The target was a bacterial HTH MarR-type domain-containing protein: MACTSANEQLFDHLVRCETRLYNAVGERLKADHGIVASQFEFLRYLGRHPRSRVADIATTFAVGIGATSKGIDRLEARRWVRRVPNPEDRRSSLIELTPAGRDLVAAAEQTFREQLETLLAPAITDDQARTLMPVLAALRHALEQRNIGLPTG

The starting design was a 63-residue minibinder: HKLTPAEKRRKATSKALDKLYMEVMDLIAENEGDLKLVSKLEEIASAIFIAIMRVNGAPPSTQ

Predicted complex (target, then binder):
């Protein structure tokens, strides 16, 4: 149809798929581990980047430092993370997972992987996923290289 | 150099969402003993966090 181009249809599918997949993952994480999506994002980041500063986390998620710090405070209250002295600058602290936080990240990442398999396998084959991945990676690279979609200022 | 109207709106939206997120997190801290309320407030905070990331062009994690 002249009113709905292939690009318009592609965009609509990407948005709708992302929204439903993200929601389904979040619901499973809440049900299995009692965590919400933002907490999973923080914990997963800290598992991959041990001993990060709040500023490093804020930059990664493009969220304000104050807001990020409040999110970290909540994880600390749940005893999943702790603030430790920064040996390079005693005026700041580093954020690290506690043993309970490490166990939670490992279990939550397993749930995440299982849920993705459950959601994707009925709809797309391994061959289709392998074909689609480089196309999506190329699109992502092109957008990121030109800083398209990022805040200015 | 001037910000476009769209850039000004996005920047203002991001700042407002940061503030809302922090306010919800304060409510969570004030009500820690109320598990059902905290559970709902955490869902709200998470939705605000995701909105901030989308306004700023950082997608939710797929990693």
């Amino acid at each position: 149809m002249a009113c709905t181009s292939a690009n318009e249809q592609l965009f609509d599918h990407l948005v709708r798929c992302e929204t439903r997949l993200y929601n389904a993952v979040g619901e499973r994480l809440k049900a299995d581990h009692g965590i919400v999506a933002s907490q999973f994002e923080f914990l997963r980041y800290l598992g991959r980047h041990p001993r990060s500063r709040v500023a490093d986390i804020a930059t990664t998620f493009a969220v304000g430092i104050g807001a990020t710090s409040k999110g970290i405070d909540r994880l600390e209250a749940r005893r999943w993370v702790r603030r430790v002295p920064n040996p390079e600058d005693r005026r700041s602290s580093l954020i690290e997972l506690t043993p309970a936080g490490r166990d939670l990240v490992a279990a939550a990442e397993q749930t995440f992987r299982e849920q993705l398999e459950t959601l994707l396998a009925p709809a797309i084959t391994d061959d289709q996923a392998r074909t689609l991945m480089p196309v999506l990676a190329a699109l992502r690279h092109a957008l990121e290289q030109r800083n398209i979609g990022l805040p200015t200022g | 150099h001037k910000l476009t109207p769209a850039e000004k709106r996005r920047k203002a939206t991001s700042k407002a969402l940061d503030k809302l997120y922090m306010e919800v997190m304060d409510l969570i801290a004030e009500n820690e003993g109320d598990l059902k309320l905290v559970s709902k407030l955490e869902e709200i905070a998470s939705a605000i966090f995701i909105a901030i990331m989308r306004v700023n062009g950082a997608p939710p994690s797929t990693q």

The binder met the site with two helices and a tail. Its first helix lay along the target from Gly64 to Arg74, also touching Pro151 and Thr152. Its second covered a hydrophobic target patch of Phe42, Phe61 and Val63, with salt bridges to Glu18, Lys30 and Arg74, while its tail reached target Tyr22, Glu41 and Arg48.

Nothing was assayed; all structures and effects on binding were predicted by a model. Each step was compared with the best design so far, called the reference.

Step 1 changed binder tyrosine 21 to glutamine, methionine 25 to tyrosine and glutamate 42 to arginine. Predicted binding went down sharply, and the variant could not be placed reliably. Tyr21 and Met25 had covered the target from Ala67 to Arg74, while Glu42 had paired with target Arg74. An arginine facing another arginine may have been repelled, although the lost packing could also have mattered.

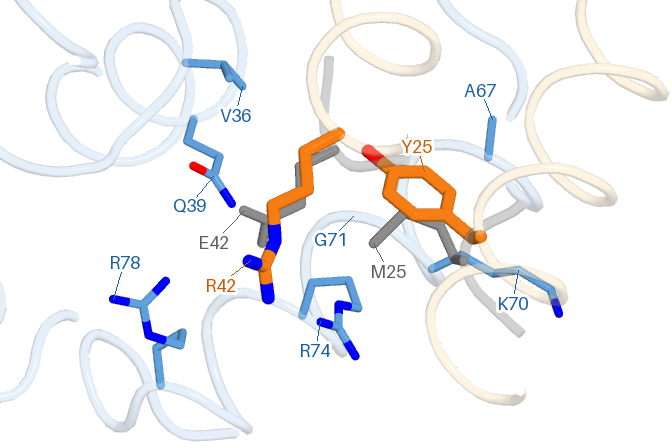
Glutamate 42 to arginine and methionine 25 to tyrosine, with old side chains gray, new ones orange, and target residues including Gln39, Lys70 and Arg74 blue. Each close-up shows one of several predicted models, with close polar atoms joined by dashes; the text follows the consensus of the predictions, so the two can differ.

Step 2 changed methionine 22 to glutamate and glutamine 63 to histidine. The computed binding call was essentially no change, so the reference stayed. Glu22 kept methionine's packing against target Gly66, Ala67 and Lys70 and added a hydrogen bond to the Ala67 backbone. Binder position 63 lost its bond to target Arg48, however, and Ser46 lost one to target Ala37. Gains and losses may have cancelled.

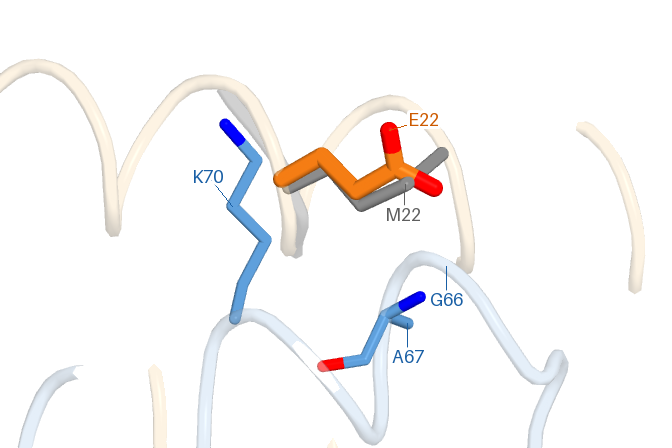
Methionine 22 to glutamate beside target Gly66, Ala67 and Lys70.

In step 3, arginine 10 to leucine and tyrosine 21 to tryptophan severely compromised predicted affinity, leaving no dependable model of the complex. Arg10 had rested on target Pro151 and hydrogen-bonded to the Thr152 backbone, a bond leucine's side chain cannot make. Tryptophan may also have been too bulky against target Ala67 and Gly71.

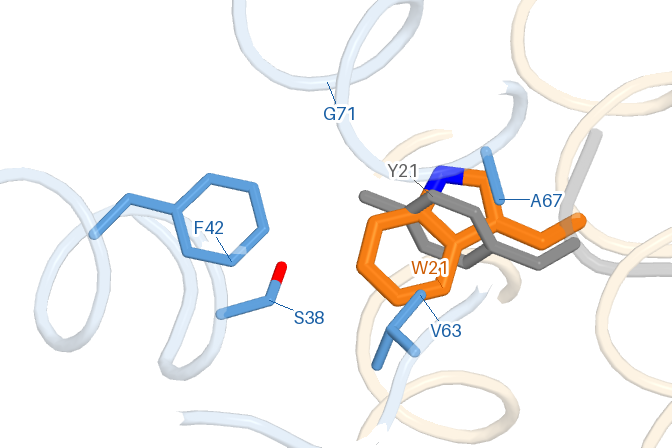
Tyrosine 21 to tryptophan near target Phe42, Val63, Ala67 and Gly71.

After step 4, methionine 22 to leucine and asparagine 56 to histidine, the binder was expected to bind far more loosely. Its placement became uncertain. Asn56 had hydrogen-bonded to the backbone of target Ala62, a geometry that a ring might not reproduce, and branched leucine might have fitted less well than flexible methionine.

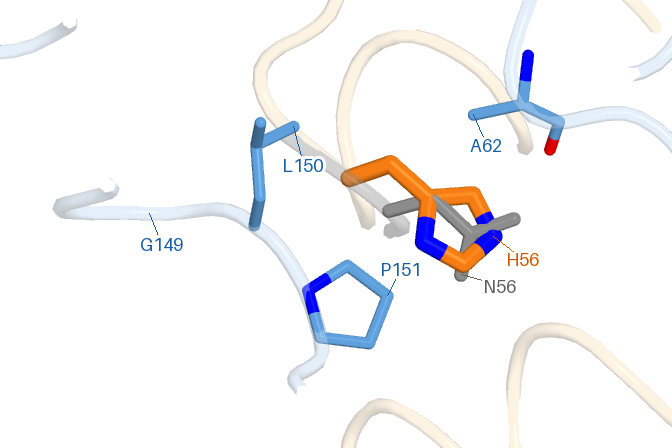
Asparagine 56 to histidine near target Ala62 and Pro151.

With arginine 10 to methionine and glycine 57 to tryptophan in step 5, modelled binding fell steeply. No trustworthy arrangement emerged. Gly57 had only grazed target Gly149 to Pro151, but it sat just past the binder's second helix, where glycine's backbone freedom may have helped the chain turn. The Arg10 side chain's hydrogen bond was removed as well.

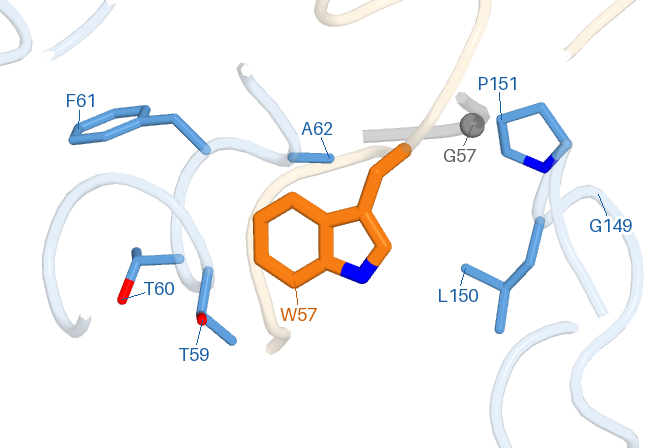
Glycine 57 to tryptophan near target Phe61, Ala62 and Gly149 to Pro151.

The prediction for step 6, arginine 10 to glutamate and aspartate 18 to leucine, was a large loss. Again the binder had no reliable placement. Asp18 had accepted a hydrogen bond from the backbone of target Gly64, so leucine may have covered a polar group without satisfying it. The charge reversal at position 10 was another possible cause.

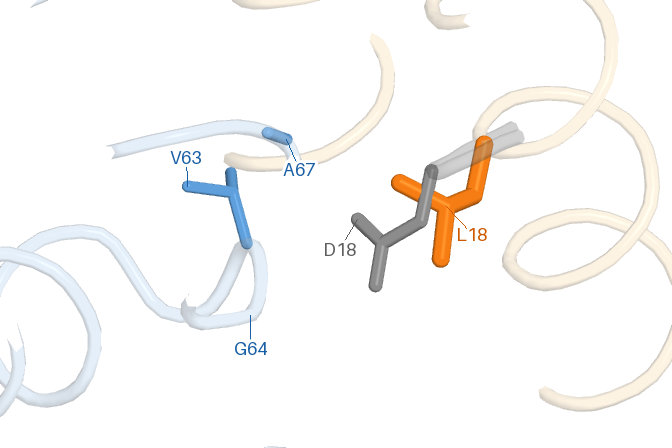
Aspartate 18 to leucine beside target Val63, Gly64 and Ala67.

Step 7 changed aspartate 34 to asparagine, glutamate 43 to aspartate and serine 61 to glycine. These substitutions boosted predicted affinity, and all three entered the new reference. Position 34 had no lasting target contact, and the shorter Asp43 kept the salt bridge to target Lys30. Gly61 gave up serine's side-chain bond to target Glu41 but retained the backbone one. Elsewhere, binder Arg10 gained a bond to the backbone of target Gly153. These contacts did not clearly explain the gain.

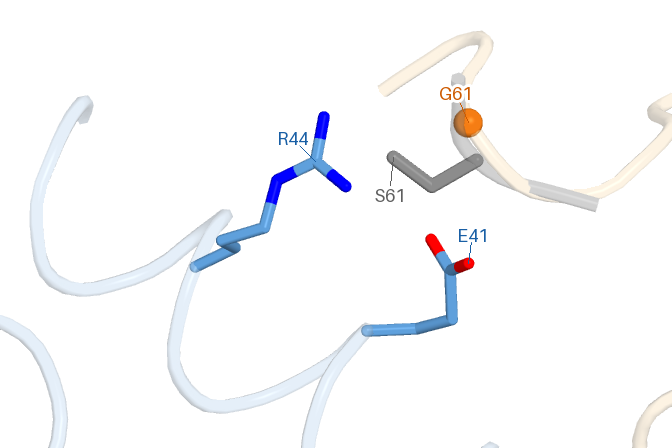
Serine 61 to glycine near target Glu41 and Arg44.

After glutamate 7 to glutamine, lysine 11 to arginine and methionine 53 to valine in step 8, the binder was predicted to hold more loosely. Gln7 still hydrogen-bonded to target Thr152, but binder positions 10 and 11 both lost their bonds to target Gly153. Val53 scarcely reached target Phe61, on which methionine had rested, suggesting that a hydrophobic side chain also needed length there.

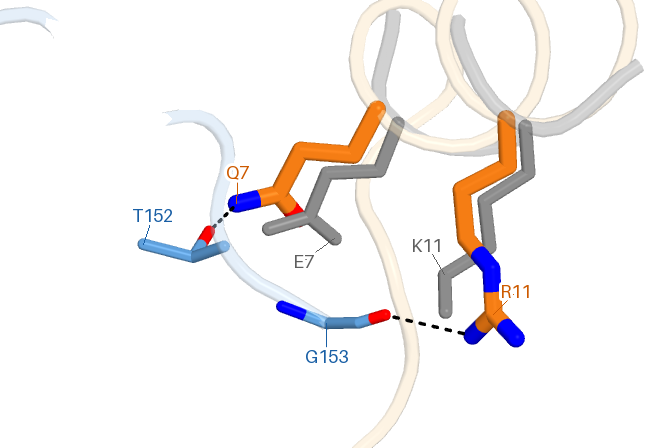
Glutamate 7 to glutamine and lysine 11 to arginine near target Thr152 and Gly153.

Step 9 combined arginine 10 to leucine, isoleucine 52 to valine and alanine 58 to isoleucine. Computed binding went down. Val52 still touched target Val63, and Ile58 reached target Ala62 as well as Phe61. Leu10 lost arginine's hold on target Pro151 and Gly153, which may have outweighed the added packing.

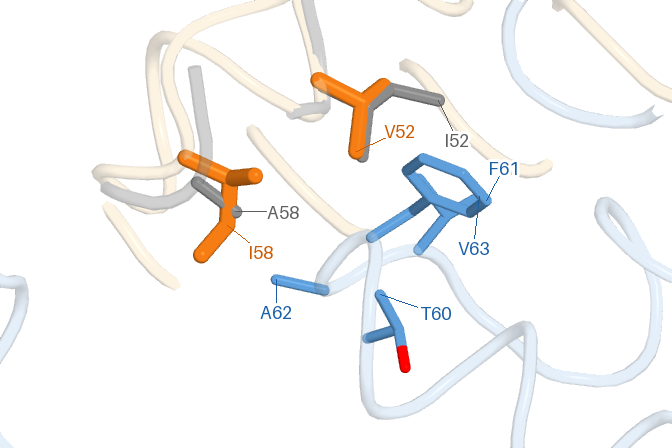
Alanine 58 to isoleucine and isoleucine 52 to valine along target Thr60 to Val63.

For step 10, methionine 53 to serine and glutamine 63 to glutamate, the modelled binding call was a heavy loss. Ser53 traded packing against target Phe61 for a hydrogen bond to its backbone, probably a poor exchange because water can supply such bonds too. Glu63 only brushed the target, and binder Arg10, Glu42 and Ser46 also lost contacts.

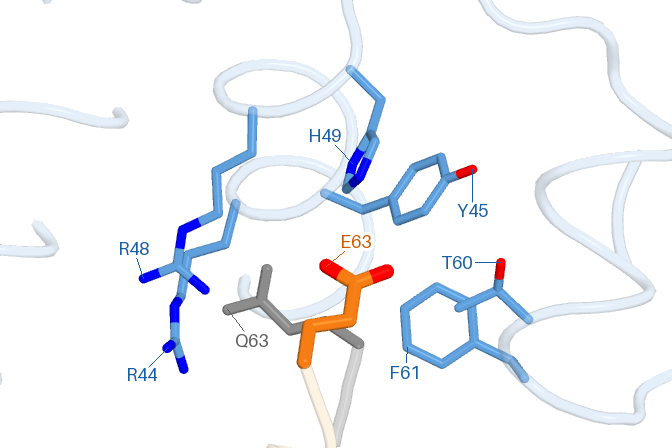
Glutamine 63 to glutamate near target Tyr45, Arg48, His49 and Thr60.

In step 11, methionine 53 to aspartate, arginine 54 to asparagine and glutamine 63 to glutamate greatly weakened predicted affinity. The complex could not be modelled with confidence. Plausibly, a charge was unwelcome beside target Phe61, and removing the salt bridge from binder Arg54 to target Glu18 added to the cost.

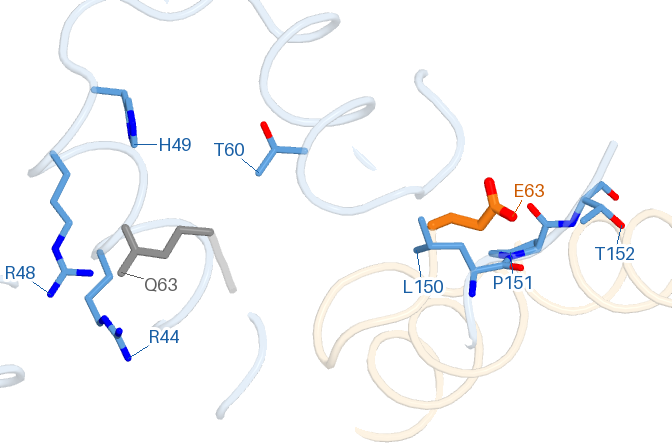
Glutamine 63 to glutamate near target Arg44, Arg48 and His49, with the variant laid onto the earlier design's pose.

After step 12, arginine 10 to valine and isoleucine 52 to leucine, much looser binding was expected. Val10 made no lasting contact with the end of the target chain, whereas Leu52 still lay against target Val63. The pattern resembled step 9, and the contacts did not explain why this drop was larger.

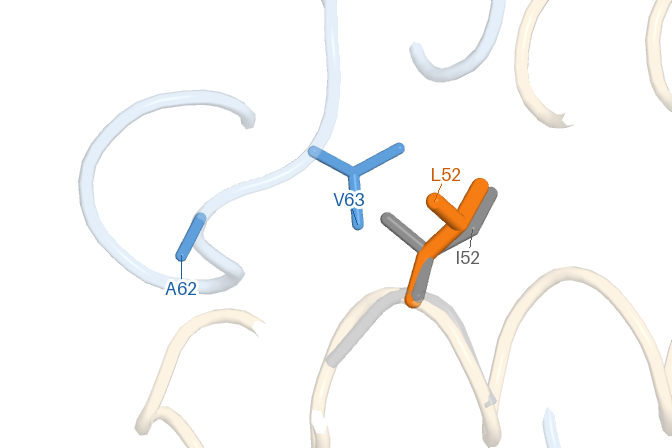
Isoleucine 52 to leucine beside target Ala62 and Val63.

Step 13 changed alanine 45 to glycine and glutamine 63 to histidine. Predicted binding went up, and this variant became the reference. Position 45 had no steady contact before or after. His63 settled against target Tyr45, Thr60 and Phe61, where glutamine had only skimmed the surface, although binder Arg10 and Gly61 lost hydrogen bonds. A ring may have suited those aromatic neighbours, but the same substitution had brought no net gain in different company in step 2.

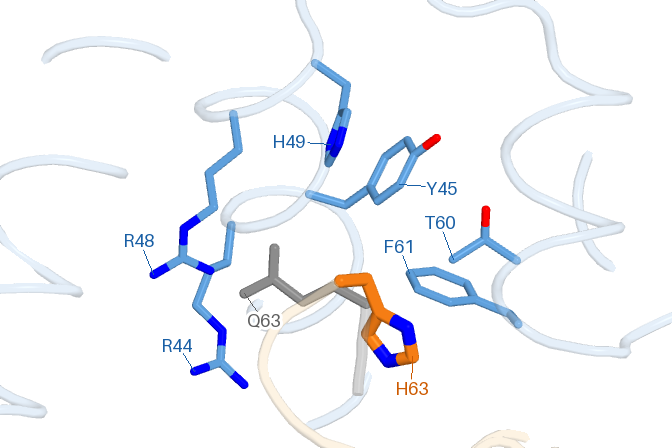
Glutamine 63 to histidine near target Tyr45, Arg48, Thr60 and Phe61.

Step 14 changed glutamate 42 to valine, aspartate 43 to threonine and isoleucine 50 to leucine. The computed call was a large loss, with no reliable bound arrangement. The two acids had paired with target Arg74 and Lys30, and Ile50 had lain against target Tyr22 and Ser38. As in step 1, losing charge complementarity was a plausible cause.

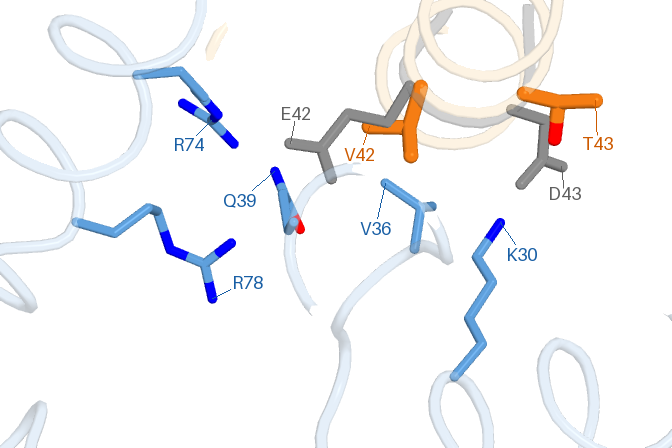
Glutamate 42 to valine and aspartate 43 to threonine near target Lys30, Gln39 and Arg74, with the variant laid onto the earlier design's pose.

In step 15, alanine 6 to leucine, asparagine 56 to valine and proline 60 to valine badly compromised modelled affinity. The binder shifted on the target, and Leu6 found no steady partner. Val56 lacked asparagine's bond to target Ala62, while Val60 lost proline's packing against target Tyr22 and Glu41. Proline's rigidity may also have been holding the tail in place.

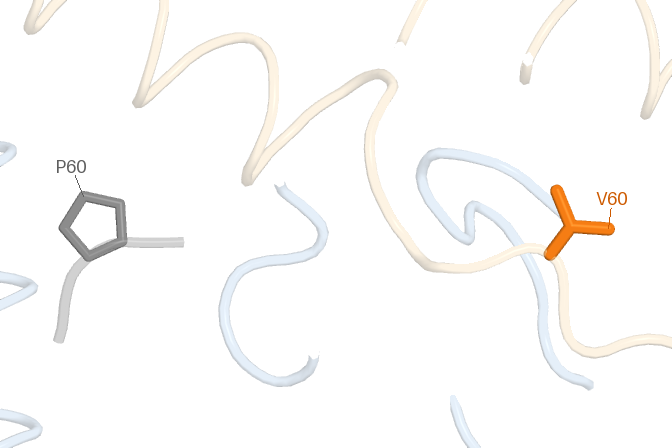
Proline 60 to valine, with the old binder laid onto the new pose and no target residue close enough to draw.

After step 16, serine 39 to aspartate and alanine 58 to valine, the binder was predicted to bind tighter, and both substitutions were kept. Asp39 replaced hydrogen bonds to target Lys30 with a salt bridge, and Val58 covered target Ala62 as well as Phe61. Some packing was lost elsewhere, but the tail's backbone regained bonds to target Glu41 and Arg48. Either the charge pairing or the fuller packing could have helped.

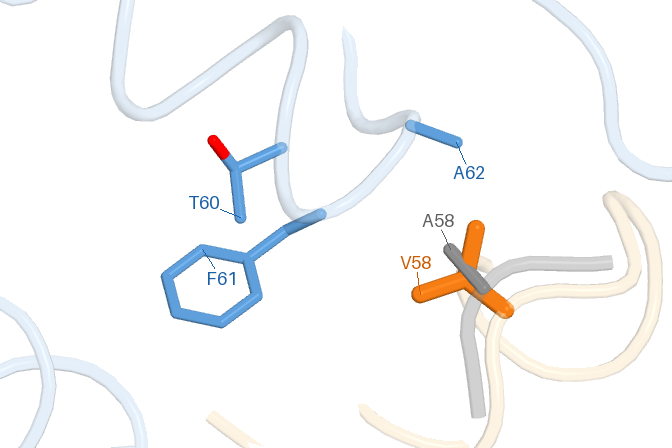
Alanine 58 to valine beside target Thr60, Phe61 and Ala62.

The best design overall carried the substitutions of steps 7, 13 and 16, had a confidently modelled interface, and was predicted to bind far better than the start: HKLTPAEKRRKATSKALDKLYMEVMDLIAENEGNLKLVDKLEDIGSAIFIAIMRVNGVPPGTH

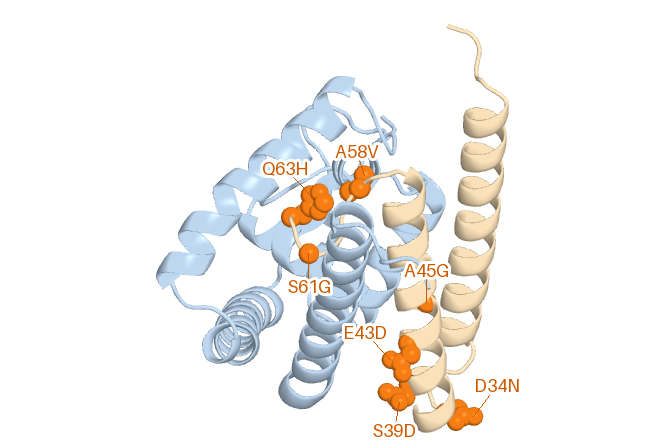
The whole final complex, with the target pale blue, the binder pale orange and side chains that differ from the start as orange spheres.

The predictions favored a hydrophobic centre edged with matched charges, although no substitution was tested alone. Binder Phe49, Ile52, a long nonpolar Met53 and Val58 covered the target's patch around Phe61 and Val63, while Ile50 and Pro60 met target Tyr22. Binder Tyr21, Met22 and Met25 lined the target helix from Gly66 to Arg74. Acids at binder positions 26, 32, 39, 42 and 43 answered target Lys30, Lys70, Arg74 and Arg78, and binder Arg54 answered target Glu18. The target's exposed backbone suited short polar side chains at 18 and 56, and the preferred tail carried Gly61 and His63.

The predictions disfavored variants that shortened position 53 or made it polar, removed the acid at 42, or replaced Asp18, Tyr21, Asn56, Gly57 or Pro60. Every variant lacking Arg10 also fared worse, so keeping it was the safer choice, even though it was not among the best design's main contacts.